User: The target is a nuclear transport factor 2 family protein from Pseudomonadota.

Target sequence: MTNFLSRWHKSIEDKIVDSTMMVDEVEFCSPLVYKPIIGVEMVTKYLIAANDVLNNPNFRYISEFTDQNKACLVFETKLDDIEVTGIDLIEWNDEEKMVKLSVFIRPFSALTKVGEHMSMKLNAMS

Starting antibody Fv: VH: QVQLQQSGAELVRPGTSVKVSCKASGYTSKYAYMQWIKQRPGQGLEWIGVILTHNGRTDYNANFKGKATLTADKSSSIVYMQLSSLTSDDSAVYFCARDDDDDDDALKYWGQGTTLTVSS VL: DVVMTQTPLSLPVSLGDQASISCSSSQSVYLMILGNMLHWYLQKPGQSPKLLIYKASNRESGVPDRFSGSGSGTYFTLKISRVEAEDLGVYFCSQDFELPLTFGGGTKLEIK

The predicted pose of the binder on its target:
Amino acid sequence: MTNFLSRWHKSIEDKIVDSTMMVDEVEFCSPLVYKPIIGVEMVTKYLIAANDVLNNPNFRYISEFTDQNKACLVFETKLDDIEVTGIDLIEWNDEEKMVKLSVFIRPFSALTKVGEHMSMKLNAMS
Amino acid sequence: QVQLQQSGAELVRPGTSVKVSCKASGYTSKYAYMQWIKQRPGQGLEWIGVILTHNGRTDYNANFKGKATLTADKSSSIVYMQLSSLTSDDSAVYFCARDDDDDDDALKYWGQGTTLTVSS
Amino acid sequence: DVVMTQTPLSLPVSLGDQASISCSSSQSVYLMILGNMLHWYLQKPGQSPKLLIYKASNRESGVPDRFSGSGSGTYFTLKISRVEAEDLGVYFCSQDFELPLTFGGGTKLEIK
């Protein structure tokens, strides 16, 4: 397995967001907004919020597909008794640092619930 | 404070091309979305496109695909807009604009505008 | 594309009047985690647009408190409690909920 994915899985297990795993100009494509978030400072803020919301005790990766410096990690979790299914689509560079993360979530009721919690968490972090 | 300084007015003939510049100065994020906006005399504002300055990625209004080309010079903090195959419909004031580094919602900083006149 | 419709096109006032400008969108511009992606600008003659209100109701730094914004979803209002000479010009609403960015047609605030 790649060094990046081993570190990624470790960070998920430890429930931390490690900004040293990202390039300075990292992109985060949220399922909730059209405009990508750019830059390690802002992406870290968003990922800390997402970690608090999604990486709860019910969180698990159920499938992983890799090709070169890309991975598609399918996850399941629960939020307010609603089952959440999603995908972390991750790209990293040859220095083993993430350049882009895209997150996709279904069904619509799960996305709505995630949005509510993200809004509360991001507001509290201001 | 961030300032956006655009190149000066242009008077050009139909069928030619022109390149307008926008230079950022002051404190700015190196990861900025720079927008370009057209305003014909007495008319409203029309979005042309956006460039992400650190990697040069662009997105264009469909009405300006093939007309406008956005590029960036990372080392100098200058963004360029080239307009090709000019016609009288291209006569307008063109603005560059960008959001705040800590505010990704609205266009806080605007260049002074560059007037383009296409005359035969 | 999100169509932004502004009314009125022209708003003649006397100094000291209250002014109200409306902006509607063809679809909701509300983003769950960012709020209403609707902004207001003032363009004075010969000048660039200047941001007044962002996310429907937040005044930009340096904007007088006589300016207020309200609304949600598809309908938004900019109010000026007592118009001053420096407030004259063309007001634009805009959305950045999705690309392409779109603007309302403008409202010219002018003296009767």

All structures and binding outcomes here are computed by a predictive model, not measured in a laboratory.

Numbering each chain sequentially, what does light-chain L31N do?

Model: It gives a predicted gain and is carried forward. In CDR-L1, leucine rests against target Val33, whereas asparagine hydrogen-bonds to the backbone of target Leu32. A small amide plausibly suits this loop's available backbone. Elsewhere, heavy-chain Tyr31 gains a hydrogen bond to target Asp24, while heavy-chain Asp104 loses its backbone bond to target Lys35.

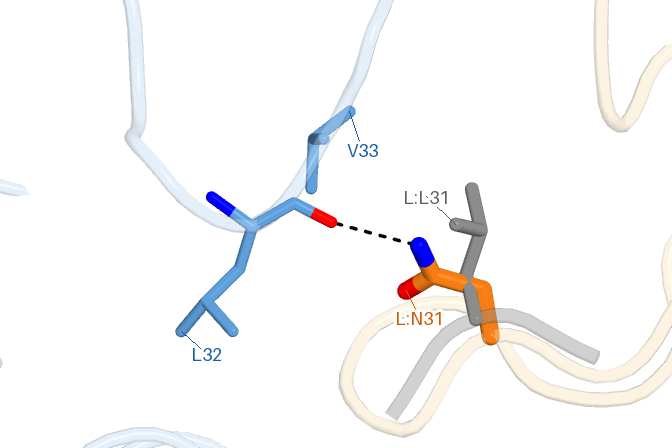
Light-chain L31N beside target Leu32 and Val33, with the old side chain gray, the new one orange and target residues blue. Dashes in these pictures mark polar contacts in a single prediction; the discussion ignores those that don't recur across predictions.

User: What about heavy-chain D101Q + light-chain I33M?

Model: This candidate also brings a predicted gain, and both substitutions stay. In CDR-H3, Asp101 has no stable contact, but glutamine lies against target Ile38 and hydrogen-bonds to its backbone. Light-chain Met33 retains isoleucine's contacts with target Leu32, Val33 and Met118, and adds Tyr46 and Leu122, perhaps because its flexible side chain reaches further into this hydrophobic patch. Its backbone also takes over a hydrogen bond to target Ser119 from light-chain Met32. Either substitution could drive the gain.

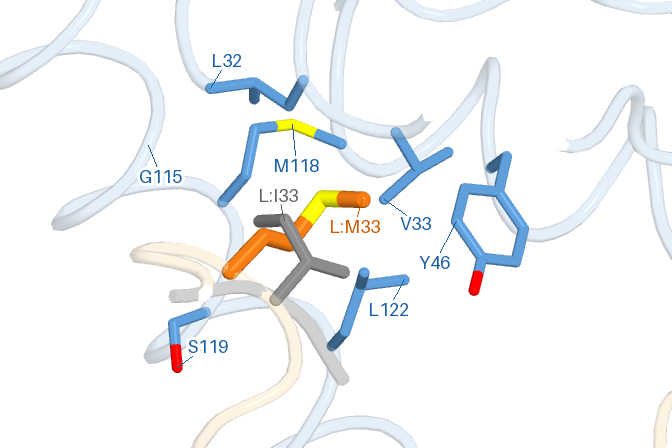
Light-chain I33M among target Leu32, Val33, Tyr46, Met118, Ser119 and Leu122.

User: And heavy-chain Y31R + R57K?

Model: The result is a predicted loss against the best design so far. In CDR-H1, Arg31 forms a salt bridge with target Glu41 and still bonds to the backbone of target Asp24, but gives up tyrosine's packing and side-chain hydrogen bond there. In CDR-H2, lysine lacks arginine's salt bridge with target Glu27 yet remains near the like-charged target Lys100. The new salt bridge apparently cannot compensate.

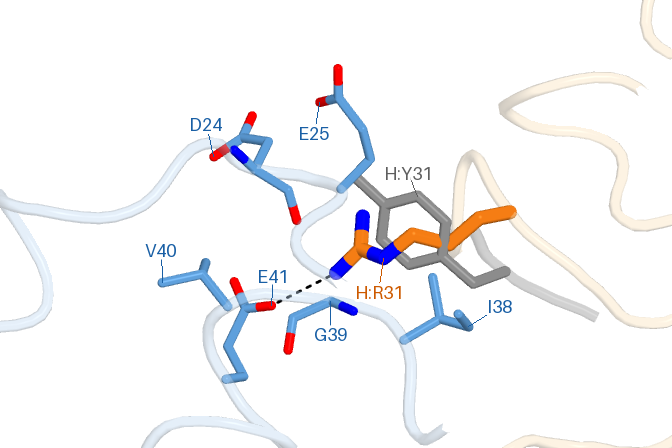
Heavy-chain Y31R near target Asp24, Glu25, Ile38, Gly39 and Glu41.

User: How does light-chain M32I + L99E fare?

Model: It yields a predicted gain and becomes the best design so far. Met32 touches target Leu32, Thr112 and Gly115, while isoleucine sits against Gly115 and Glu116 on the target helix. A compact side chain may fit well over glycine. In CDR-L3, Glu99 lies against target Tyr34 just as leucine does. These contacts offer no clear explanation, and neither substitution is isolated.

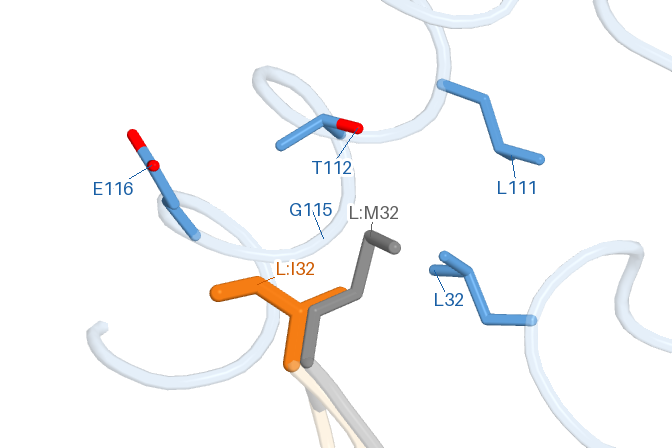
Light-chain M32I with target Leu32, Thr112, Gly115 and Glu116.

User: What happens with heavy-chain L52M?

Model: Predicted binding is essentially unchanged, so leucine stays. This CDR-H2 residue only grazes target Ile38, and methionine makes fuller contact. Extra hydrophobic contact here seems to add little.

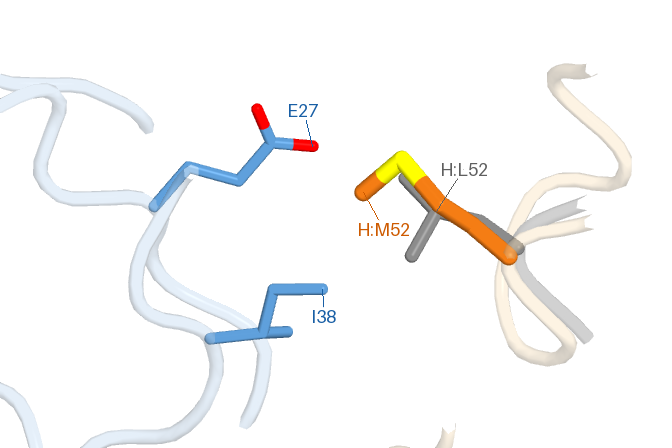
Heavy-chain L52M near target Glu27 and Ile38.

User: And light-chain E98Q?

Model: There is no appreciable predicted change, and it is not kept. Glutamate and glutamine both merely brush target Tyr34, which suggests that the charge at this CDR-L3 position matters little.

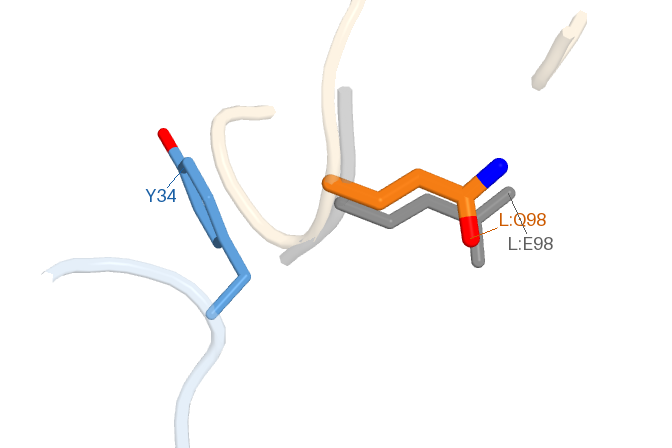
Light-chain E98Q beside target Tyr34.

User: What does light-chain L34E + F97Y do?

Model: A predicted loss rules this candidate out. Glu34 in CDR-L1 keeps leucine's contact with target Val33 and adds a hydrogen bond to target Tyr46, but light-chain Met33 no longer rests on that tyrosine. Position 97 in CDR-L3 skims target Tyr34 with either ring. Placing a charge beside the hydrophobic patch may cost more than the hydrogen bond returns, though this pair alone cannot establish that.

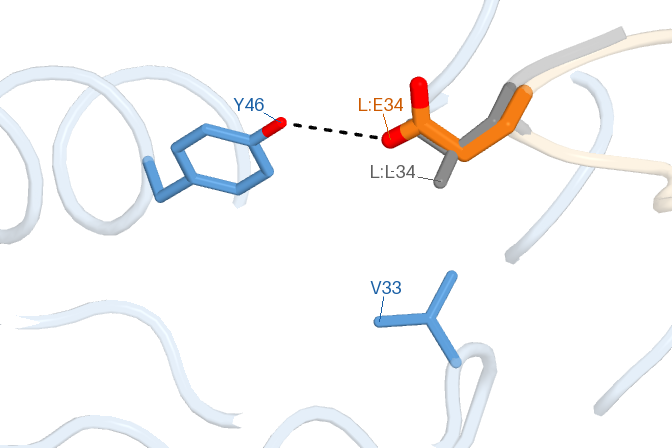
Light-chain L34E with target Val33 and Tyr46.

User: How about heavy-chain Y33T?

Model: It produces a predicted loss, so tyrosine stays. In CDR-H1, Tyr33 lies against target Lys35 and hydrogen-bonds to the backbone of target Pro36. Threonine has a hydroxyl too, but is probably too short, as it makes no lasting contact. Heavy-chain His54 also loses its contact with target Glu25.

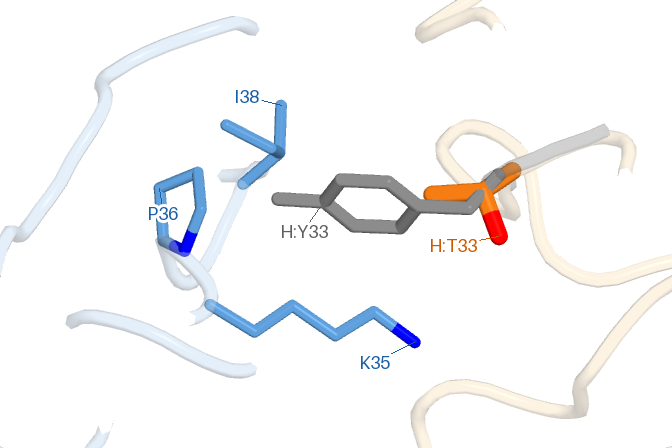
Heavy-chain Y33T near target Lys35, Pro36 and Ile38.

User: And heavy-chain Y33D?

Model: Aspartate likewise gives a predicted loss and is discarded. It forms a salt bridge with target Lys35 in place of tyrosine's packing and its bond to target Pro36. Heavy-chain Tyr31 also loses its bond to the backbone of target Asp24, and heavy-chain Gln101 its packing on target Ile38. Tyrosine's shape and reach seem to matter more than matching the lysine's charge.

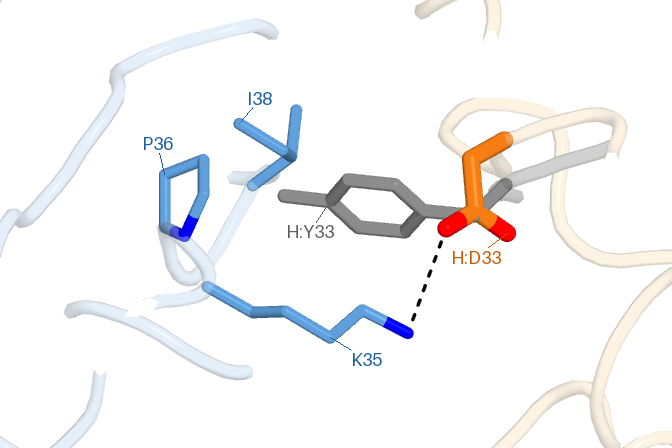
Heavy-chain Y33D near target Lys35, Pro36 and Ile38.

User: What comes of light-chain L34E + E98Q?

Model: This candidate shows a predicted loss, and neither substitution stays. Glu34 still touches target Val33, this time without bonding to target Tyr46, and position 98 remains marginal to target Tyr34. Heavy-chain Tyr33 picks up packing on target Pro36. Since E98Q alone is neutral, L34E is the likely cause, perhaps because a carboxylate is costly to shield from water beside valine.

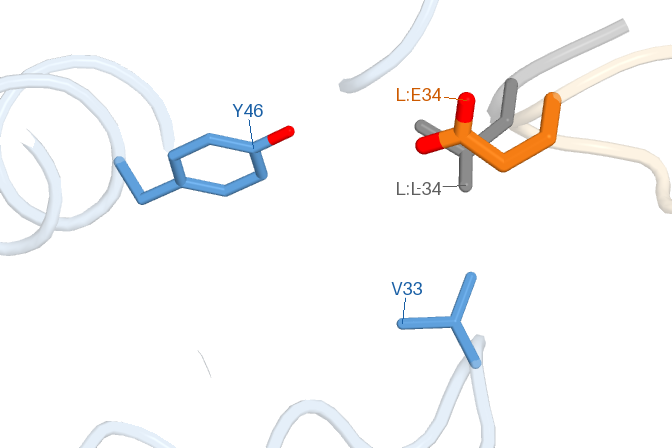
Light-chain L34E with target Val33 and Tyr46.

User: What about heavy-chain Q101V + light-chain E98Y?

Model: Here the predicted loss is large, and the pair is dropped. Valine still touches target Ile38, but its side chain cannot make glutamine's hydrogen bond to the backbone. Light-chain Tyr98 loses glutamate's faint contact with target Tyr34. The missing hydrogen bond is a plausible cause, although the bulky tyrosine could contribute.

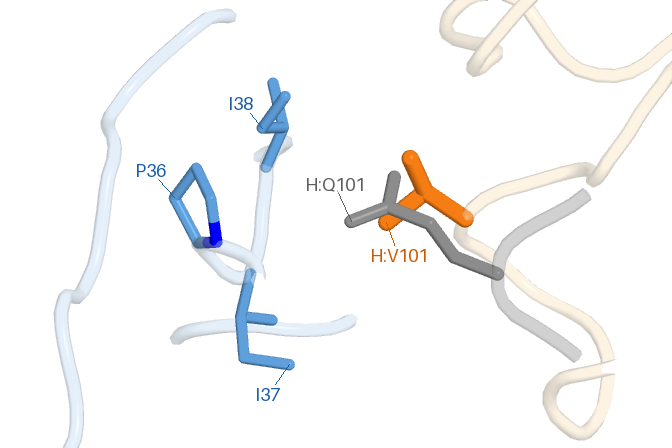
Heavy-chain Q101V beside target Pro36, Ile37 and Ile38.

User: And light-chain F97Y + E98Q?

Model: The prediction stays about level, leaving the best design so far in place. Both positions lose their glancing contact with target Tyr34 at no evident cost. This also points to L34E as the source of the earlier predicted loss with F97Y.

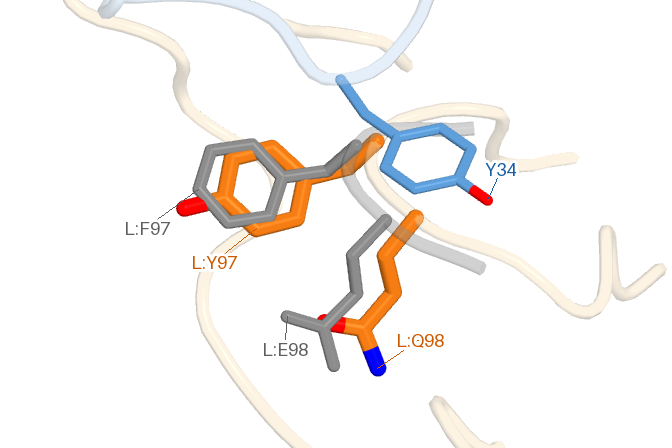
Light-chain F97Y + E98Q near target Tyr34.

User: How does heavy-chain Y33Q + light-chain N31H fare?

Model: It suffers a large predicted loss and is set aside. Heavy-chain Gln33 keeps the contact with target Lys35 but lacks the bond to target Pro36. Light-chain His31 preserves the backbone bond to target Leu32 and adds packing there. Light-chain Met33 leaves target Val33 and Tyr46 and gains contact with Ser119, while heavy-chain Gln101 reaches target Met42. Every replacement for heavy-chain Tyr33 lacks the Pro36 bond and accompanies a predicted loss, but histidine may add to this one by displacing the methionine.

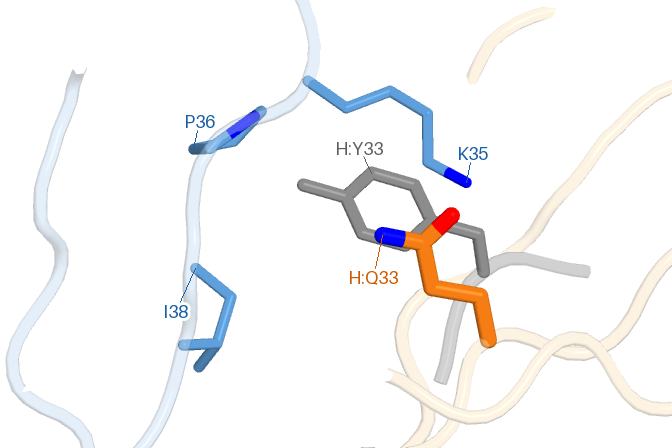
Heavy-chain Y33Q near target Lys35, Pro36 and Ile38.

User: What does heavy-chain D105N do?

Model: It makes little predicted difference and is not adopted. In CDR-H3, Asp105 scarcely reaches target Lys35, and asparagine has no persistent contact, so this charge appears dispensable.

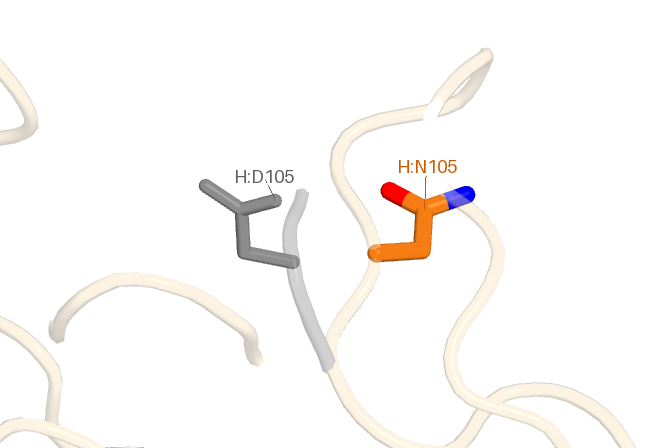
Heavy-chain D105N, with the old binder overlaid on the new pose and no target residue close enough to draw.

User: Which design is best overall?

Model: The one combining heavy-chain D101Q with light-chain L31N + M32I + I33M + L99E. It shows a large predicted gain over the start, and its interface is modelled with confidence.

Final sequence: VH: QVQLQQSGAELVRPGTSVKVSCKASGYTSKYAYMQWIKQRPGQGLEWIGVILTHNGRTDYNANFKGKATLTADKSSSIVYMQLSSLTSDDSAVYFCARDDQDDDDALKYWGQGTTLTVSS VL: DVVMTQTPLSLPVSLGDQASISCSSSQSVYNIMLGNMLHWYLQKPGQSPKLLIYKASNRESGVPDRFSGSGSGTYFTLKISRVEAEDLGVYFCSQDFEEPLTFGGGTKLEIK

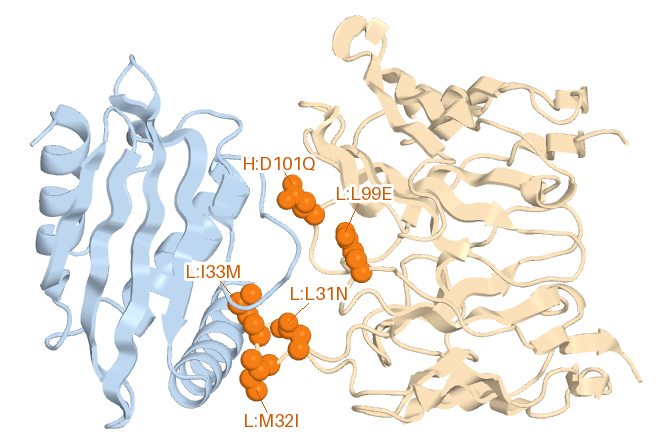
The final complex, with the target pale blue, the binder pale orange and side chains that differ from the start as orange spheres.

User: What does this target want from a binder?

Model: The predictions favor side chains that hydrogen-bond to the backbone of the target loop from Leu32 to Ile38. Light-chain Asn31 bonds to target Leu32, heavy-chain Tyr33 to Pro36, and heavy-chain Gln101 to Ile38. The evidence is most direct for the asparagine and tyrosine, whose positions are varied alone.

Beside that loop, the favored design is hydrophobic: flexible light-chain Met33 reaches target Tyr46, Met118 and Leu122, Ile32 covers target Gly115, and Leu34 meets target Val33. Light-chain Glu99 rests on target Tyr34. Heavy-chain Tyr31 and His54 lie against target Glu25 and Ile38, with the tyrosine also bonding to Asp24. Modelled salt bridges join heavy-chain Lys30, Arg57, Asp99 and Asp103 to target Asp24, Glu27, Lys35 and Lys45, respectively.

The predictions argue against replacing heavy-chain Tyr33 with smaller polar residues or putting glutamate at light-chain 34, even when a new polar contact forms. With less certainty, they discourage giving up the glutamine at heavy-chain 101 or changing heavy-chain Tyr31 and Arg57 together. Conservative substitutions at heavy-chain 52 and 105 and light-chain 97 and 98 are expected to change little.